Biochemist: What surface does this antibody Fv cover on its target, a DUF4258 domain-containing protein?

Structural biologist: It covers a largely hydrophobic patch of strands and the loops beside it. Every structure and binding effect here, however plausible, is a prediction and not a measurement.

Biochemist: The target sequence is: MDRGFRKVRRDLINALQDGNYLHAARGSIEVKNLLATGEVSAGHLIEVIGAYKGQDHSCSAHHSVPGIAVHVLKKAGWYIKFYFIEPDVWFISVHR

The starting heavy chain (HC) and light chain (LC) are: VH: EVQLQQSGAELVKPGASVKLSCTASGFTSDNVLDHWVKQRPEQGLEWIGRIFALRGTTKYDPKFQGKATITADTSSNSAYLQLSSLTSEDTAVYYCSRTDLDYLQEYWGQGTLVTVSA VL: DIQMTQSPSSLSASLGGKVTITCKASQDIGSELAWYQHKPGKGPRLLIHYASSLQPGIPSRFSGSGSGRDYSFSISNLEPEDIATYYCLQAYSPFTFGGGTKLEIK

The two are predicted to dock like this:
């Protein structure tokens, strides 16, 4: 119960507000991160995420390792992929 | 070509302490979780704890609180397991494991045998 | 503390056969379950994570399934290289290994 979508969204928004976010290095897969490039501000992303609901959230098992849950948010053309290492969030992808 | 090299076998007396090392080569990032796992002779694997190297923050299985101390040195790309107040129950092979948080990949060392004998 | 009950503790099977190993968690672990292979003198090898997701390079004759508290791991078309001890790991909070299953091939 503690990892329901409302908690995930709240933790993500808090991390963005507090500046507690980092960007994972790109692996062999080409990924785009508009937050890392500065094309999207943390404030703008908070507004986007604030409108999301549980149906917009999933966990990806394909690229996770034991102990690291990878989250995906999709809505309105946005694709946001990340994981948590408290207190930080690590962004893998942020793009449209 | 990422490799985790663990320190050599230890023969130690009851009551002493020992510090084991695990050094990574082929890594270019400090964004890692380093885990330690114990295996007693003819027994299963037991997770001891882990450290998040960038923050220096640790988690331990309650069973190892007070027994084990995990540290990291990012400048030498190493993690350490210190075991205190050794008893025969501490005789085991100890493995390190590294999760690379940038590429979400897992690596294991070869194990270090610790033998506690009078 | 999350307890993991792995069964059986040992298996003996024929080449080309199939074996199944189970793990039961003391609580719902949300499919945060991994399977490892361990051979003497080597570090453990991750085969499956998130209950059913096969690691890159692991043969498809290895499989996993389950949810909630109940998980299964199977090896089909057994080969000599499969002689090992197999462990489940719950990774929900924080890590607990199952007791292990020693596989022998006749």
């Amino acid at each position: 119960m503690d990892r329901g979508f409302r908690k995930v969204r709240r933790d993500l928004i808090n991390a963005l507000q507090d500046g507690n976010y980092l960007h994972a290095a790109r692996g062999s897969i080409e990924v785009k991160n508009l937050l890392a490039t500065g094309e999207v501000s943390a404030g703008h992303l908070i507004e986007v995420i604030g409108a999301y609901k549980g149906q917009d959230h999933s966990c990806s098992a394909h690229h996770s390792v034991p102990g690291i849950a990878v989250h995906v948010l999709k809505k309105a053309g946005w694709y946001i992929k990340f994981y948590f290492i408290e207190p930080d969030v690590w962004f893998i992808s942020v793009h449209r | 070509e990422v490799q985790l090299q663990q320190s050599g076998a230890e023969l130690v007396k009851p009551g002493a302490s020992v510090k084991l090392s695990c050094t990574a080569s082929g890594f270019t990032s400090d964004n890692v979780l380093d885990h330690w796992v114990k295996q007693r002779p003819e027994q299963g694997l037991e997770w001891i704890g882990r450290i998040f190297a960038l923050r220096g923050t640790t988690k331990y299985d309650p069973k190892f609180q007070g027994k084990a101390t995990i540290t990291a040195d990012t400048s030498s790309n190493s993690a350490y397991l210190q075991l205190s107040s050794l008893t025969s129950e501490d005789t085991a092979v100890y493995y390190c494991s590294r999760t690379d948080l940038d590429y979400l990949q897992e690596y294991w060392g070869q194990g270090t045998l610790v033998t506690v004998s009078a | 503390d999350i307890q993991m009950t792995q069964s059986p503790s040992s298996l003996s099977a024929s080449l080309g056969g199939k074996v199944t190993i189970t793990c039961k968690a003391s609580q719902d672990i949300g499919s945060e379950l991994a399977w490892y292979q361990h051979k003497p003198g080597k570090g453990p090898r991750l085969l499956i994570h998130y209950a059913s997701s096969l690691q890159p390079g692991i043969p498809s004759r290895f499989s996993g399934s389950g949810s909630g508290r109940d998980y299964s791991f199977s090896i089909s078309n057994l080969e000599p290289e499969d002689i090992a001890t197999y462990y489940c790991l719950q990774a929900y909070s924080p890590f607990t290994f199952g007791g292990g299953t020693k596989l022998e091939i006749k």

Numbering is sequential along each chain, and residues without HC or LC belong to the target. What does LC glutamate 32 to valine do?

Structural biologist: Predicted binding is far weaker. LC Glu32 only grazes Ala69, yet with valine the complex has no reliable pose. That faint contact doesn't explain the drop.

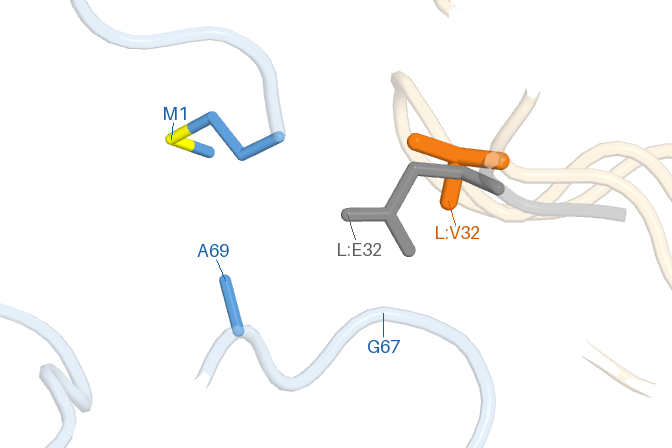
LC glutamate 32 to valine near Gly67 and Ala69, with the old side chain gray, the new one orange and target residues blue. Dashes in these pictures mark polar contacts in a single prediction; some don't hold up in repeat predictions, and the text doesn't count them.

Biochemist: And LC glutamate 32 to glutamine?

Structural biologist: It ranks about level. Glutamine also grazes Ala69, while LC His49 trades two hydrogen bonds for contact with Val65. A long polar side chain may matter more here than charge. The starting design remains the parent sequence, on which the next edit is made.

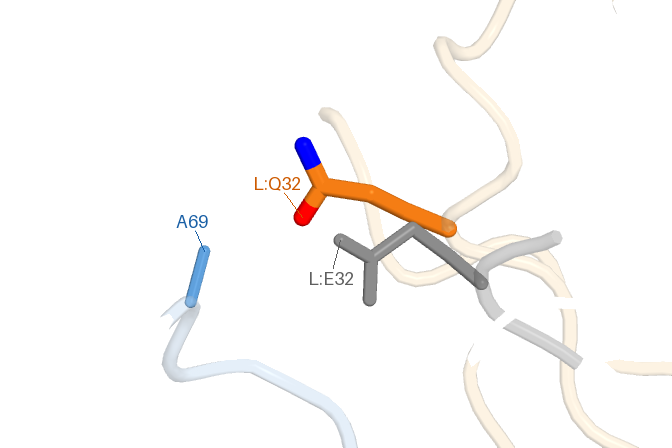
LC glutamate 32 to glutamine, beside Ala69.

Biochemist: What about HC aspartate 102 to asparagine?

Structural biologist: That is predicted to boost binding, and it is kept. Asparagine preserves the packing and backbone hydrogen bond at Ala25, adds contact with Ala24, and bonds to Arg26 through its own backbone. A neutral amide may settle more easily against this loop.

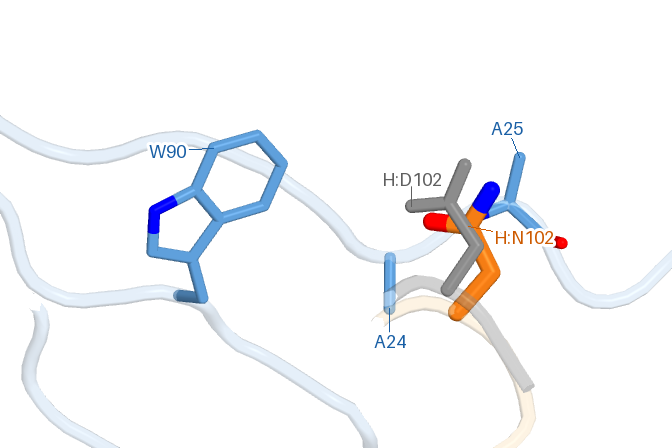
HC aspartate 102 to asparagine, with Ala24 and Ala25.

Biochemist: Next, LC tyrosine 92 to leucine with LC phenylalanine 95 to valine?

Structural biologist: Computed binding goes down sharply, so neither stays. Neither residue at LC 92 touches the target consistently, but LC Phe95 lies against Pro66 and Gly67, contacts that valine loses. The missing ring is a plausible cause, though the edits aren't separated.

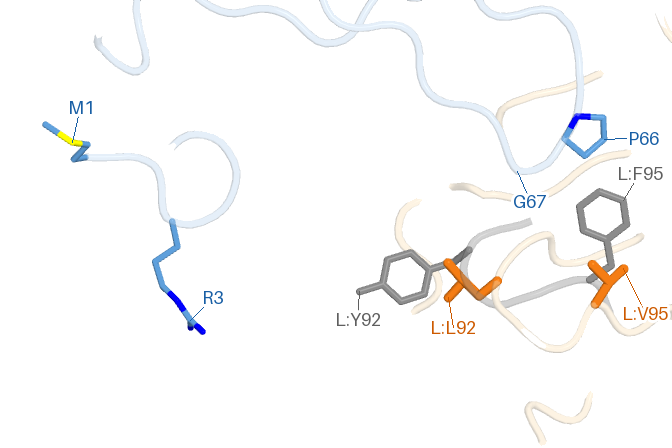
LC tyrosine 92 to leucine and phenylalanine 95 to valine, with Pro66 and Gly67.

Biochemist: How about HC asparagine 31 to lysine and HC threonine 99 to valine?

Structural biologist: The pair ranks higher and joins the parent sequence. Lysine keeps contact with Trp90 but gives up a hydrogen bond to Tyr83. Valine rests against Val65, which threonine only brushes in the parent sequence. Replacing a hydroxyl with a methyl should suit that nonpolar neighbor, but either edit could be responsible.

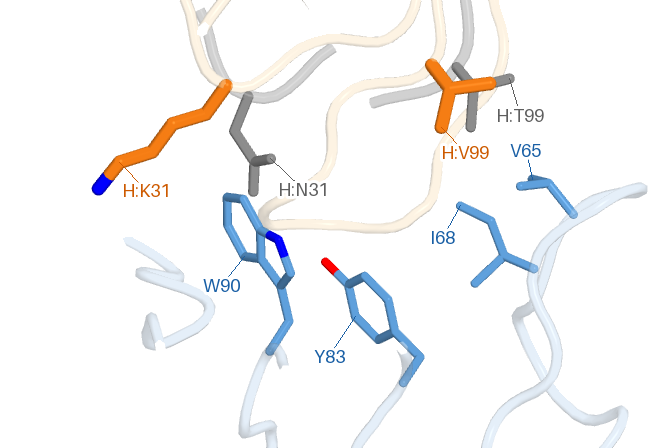
HC asparagine 31 to lysine and threonine 99 to valine, with Val65, Tyr83 and Trp90.

Biochemist: And LC glycine 30 to tyrosine with LC tyrosine 50 to glutamate?

Structural biologist: Predicted binding hardly changes, and the parent sequence stands. LC 30 finds no lasting partner either way. At LC 50, glutamate still meets Ala61 but lacks tyrosine's hydrogen bond to Arg3, which may therefore be dispensable.

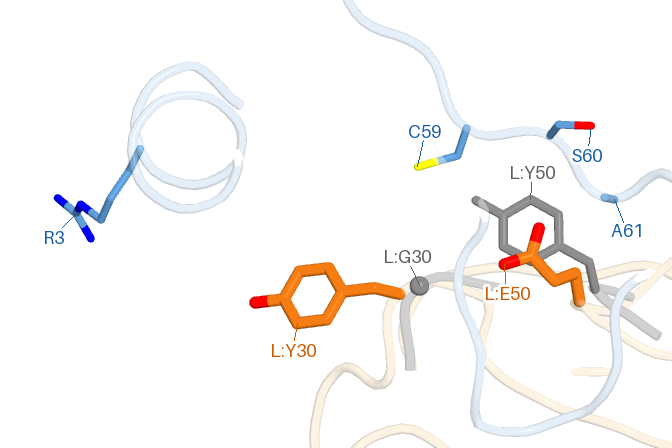
LC glycine 30 to tyrosine and tyrosine 50 to glutamate, with Arg3 and Ala61.

Biochemist: What happens with the reversal, HC asparagine 102 to aspartate?

Structural biologist: This round ranks about the same, so asparagine stays. Aspartate loses Ala24 but keeps the hydrogen bonds to both Ala25 and Arg26. Asparagine's earlier advantage may depend on the surrounding sequence.

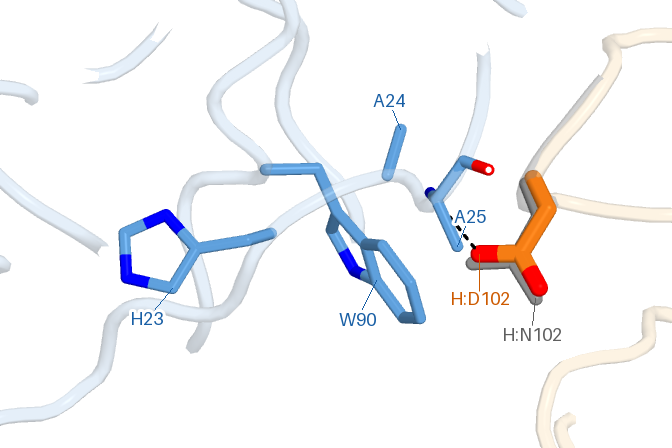
HC asparagine 102 to aspartate, with Ala24 and Ala25.

Biochemist: And HC phenylalanine 52 to leucine?

Structural biologist: Computed binding goes up, and leucine is carried forward. It only skims Ile85 and Trp90, where the ring sits snugly. However, HC Leu54 now reaches Leu22 and Trp90, and HC Lys31 hydrogen bonds to the His23 backbone. The smaller residue perhaps lets its neighbors fit better.

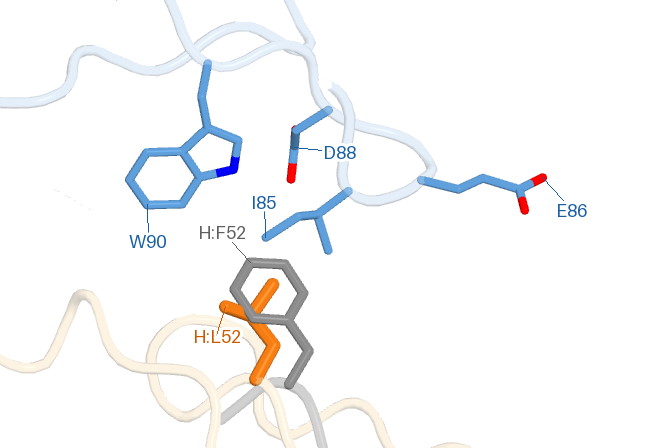
HC phenylalanine 52 to leucine, with Ile85 and Trp90.

Biochemist: What of HC leucine 33 to isoleucine plus LC alanine 91 to arginine?

Structural biologist: They rank far lower and are dropped. In the parent sequence, HC Leu33 grazes Ile85 and LC Ala91 touches Pro66; afterward, no dependable pose emerges. A long, charged arginine might crowd the proline, but isoleucine's different branching could also contribute.

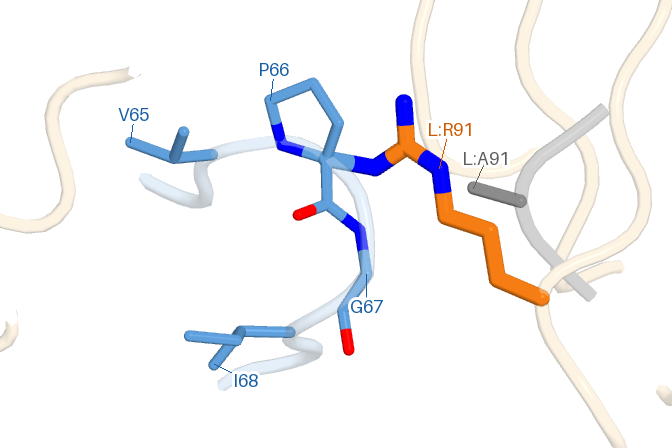
LC alanine 91 to arginine, with Val65, Pro66, Gly67 and Ile68.

Biochemist: How does HC leucine 101 to phenylalanine fare?

Structural biologist: It is predicted to diminish binding greatly, so leucine stays. Both residues contact Tyr83, Ile85 and Trp90 and make a backbone hydrogen bond to Tyr83. Elsewhere, though, contact with Leu22 and hydrogen bonds to Arg26 and Ala61 disappear. The bulkier ring may push the surrounding loops out of position.

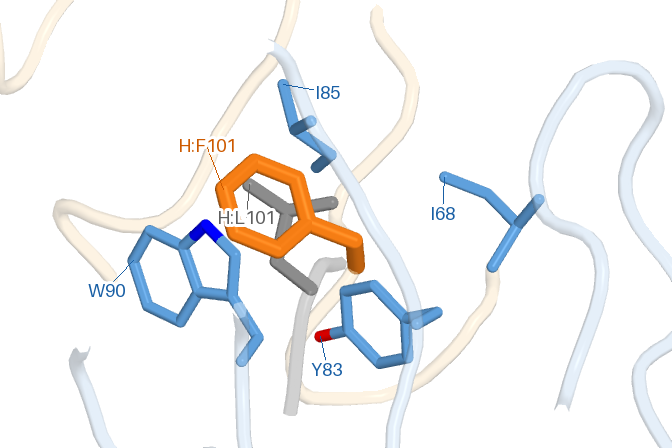
HC leucine 101 to phenylalanine, with Tyr83, Ile85 and Trp90.

Biochemist: And LC alanine 91 to histidine?

Structural biologist: Computed binding holds roughly steady, and the edit isn't adopted. Histidine keeps the Pro66 contact and adds a hydrogen bond to the Gly67 backbone. So a larger residue can fit, which suggests size alone doesn't explain the round with arginine.

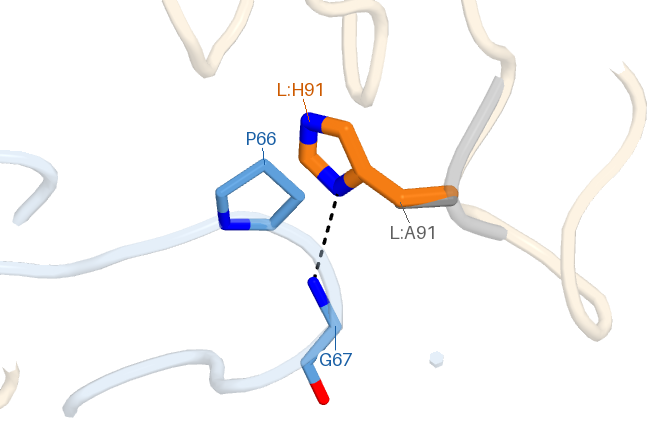
LC alanine 91 to histidine, with Pro66 and Gly67.

Biochemist: What about HC lysine 31 to phenylalanine?

Structural biologist: Predicted binding is much weaker, so lysine remains. The ring still meets Trp90 but cannot replace the hydrogen bond to the His23 backbone, and HC Leu101 loses its packing against Tyr83. This position seems to prefer a side chain with a polar tip.

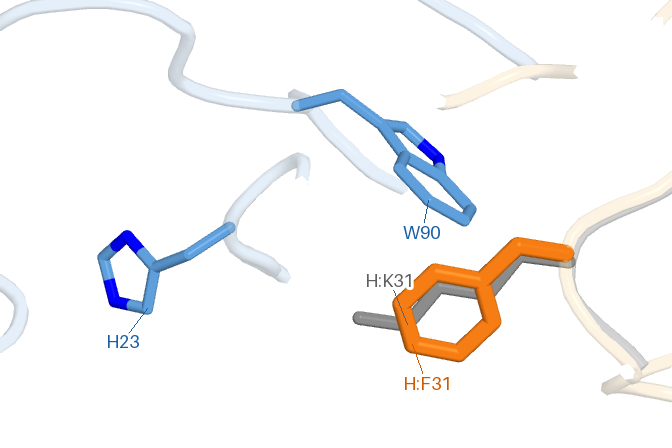
HC lysine 31 to phenylalanine, with His23 and Trp90.

Biochemist: And HC leucine 54 to aspartate?

Structural biologist: That is expected to hurt, and it is set aside. Leucine lies against Leu22 and Trp90, whereas aspartate merely brushes Leu22. A short, charged side chain is probably a poor cover for that greasy surface.

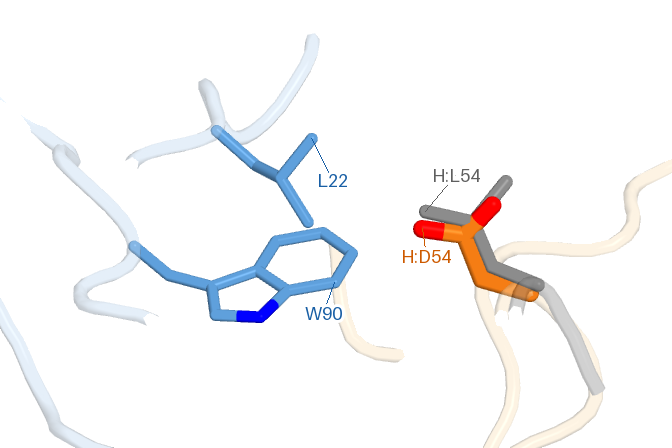
HC leucine 54 to aspartate, with Leu22 and Trp90.

Biochemist: What about HC leucine 104 to methionine with LC phenylalanine 95 to tryptophan?

Structural biologist: Together they rank lower, leaving the parent sequence unchanged. Methionine keeps Ile68 and Tyr83 while swapping Ser64 for Val65. Tryptophan makes only glancing contact with Pro66 and Gly67, so it may fit less well than phenylalanine, though neither edit is tested alone.

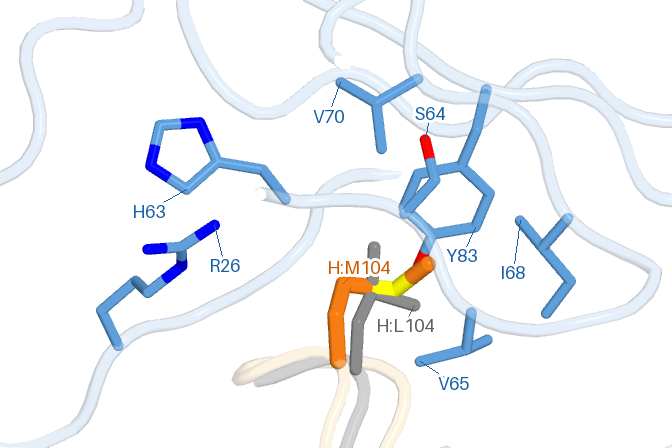
HC leucine 104 to methionine, with Ser64, Val65, Ile68 and Tyr83.

Biochemist: And LC phenylalanine 95 to tyrosine?

Structural biologist: Predicted binding is essentially unchanged, so phenylalanine stays. Tyrosine preserves the packing on Pro66 and Gly67 and adds a hydrogen bond to the Pro66 backbone. That bond may only repay the cost of stripping water from the hydroxyl.

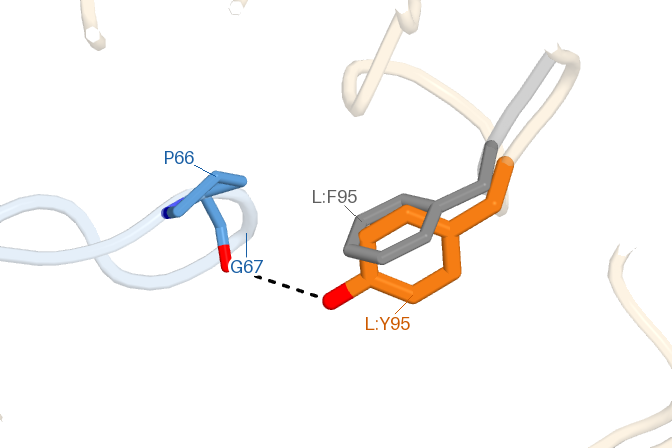
LC phenylalanine 95 to tyrosine, with Pro66 and Gly67.

Biochemist: How about HC leucine 54 to proline with HC arginine 55 to isoleucine?

Structural biologist: Computed binding goes down, and both are discarded. The packing on Leu22 and Trp90 vanishes, as does arginine's salt bridge with Asp88, and neither replacement holds a contact. Either loss could matter, and proline may also reshape the loop.

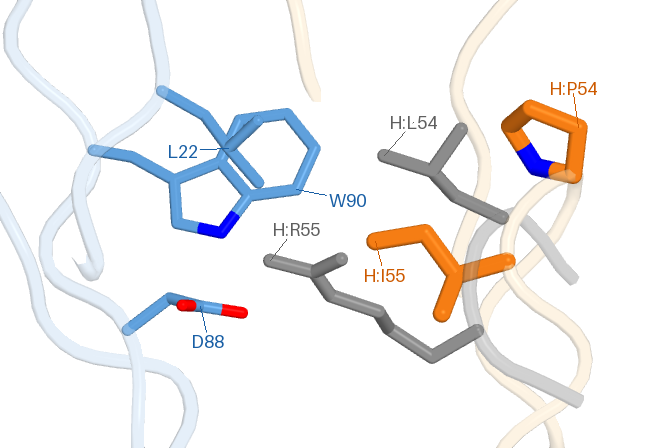
HC leucine 54 to proline and arginine 55 to isoleucine, with Leu22, Asp88 and Trp90.

Biochemist: Which design ranks highest overall?

Structural biologist: It is the one carrying HC Lys31, Leu52, Val99 and Asn102, with the LC unchanged. Its predicted binding is far stronger than the starting design's, and its interface is modelled with confidence.

Its sequences are: VH: EVQLQQSGAELVKPGASVKLSCTASGFTSDKVLDHWVKQRPEQGLEWIGRILALRGTTKYDPKFQGKATITADTSSNSAYLQLSSLTSEDTAVYYCSRVDLNYLQEYWGQGTLVTVSA VL: DIQMTQSPSSLSASLGGKVTITCKASQDIGSELAWYQHKPGKGPRLLIHYASSLQPGIPSRFSGSGSGRDYSFSISNLEPEDIATYYCLQAYSPFTFGGGTKLEIK

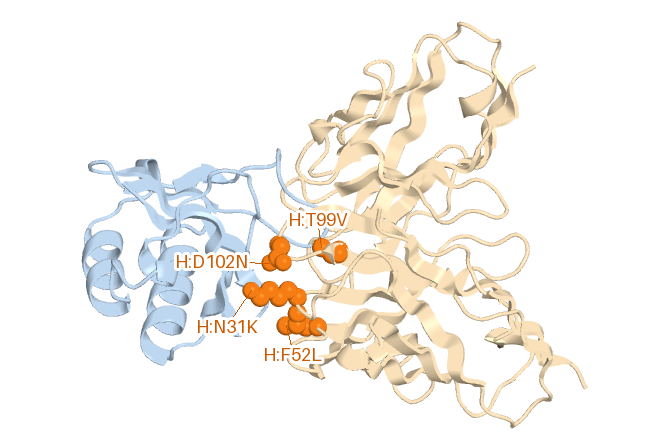
The whole final complex, with the target pale blue, the binder pale orange and side chains that differ from the start as orange spheres.

Biochemist: So what does this target want from a binder?

Structural biologist: The predictions favor moderately sized aliphatic residues over the strands: HC Leu101 against Tyr83, Ile85 and Trp90, HC Leu54 against Leu22 and Trp90, and leucine rather than phenylalanine at HC 52. HC Val99 and Leu104 cover Val65 and Ile68, and several LC residues cradle Pro66, with phenylalanine or tyrosine serving at LC 95.

Polar partners complete the modelled interface: HC Lys31 for the His23 backbone, asparagine or aspartate at HC 102 for Ala25, HC Arg55 for Asp88, and LC His49 for the Ala61 and Ser64 backbones. LC 32 does best with glutamate or glutamine.

The predictions argue against phenylalanine at HC 31 or 101, aspartate at HC 54 and valine at LC 32. Less certainly, since they come only in pairs, they also discourage arginine at LC 91 and valine or tryptophan at LC 95. An extra hydrogen bond alone doesn't guarantee stronger predicted binding, so check what each edit does to its neighbors.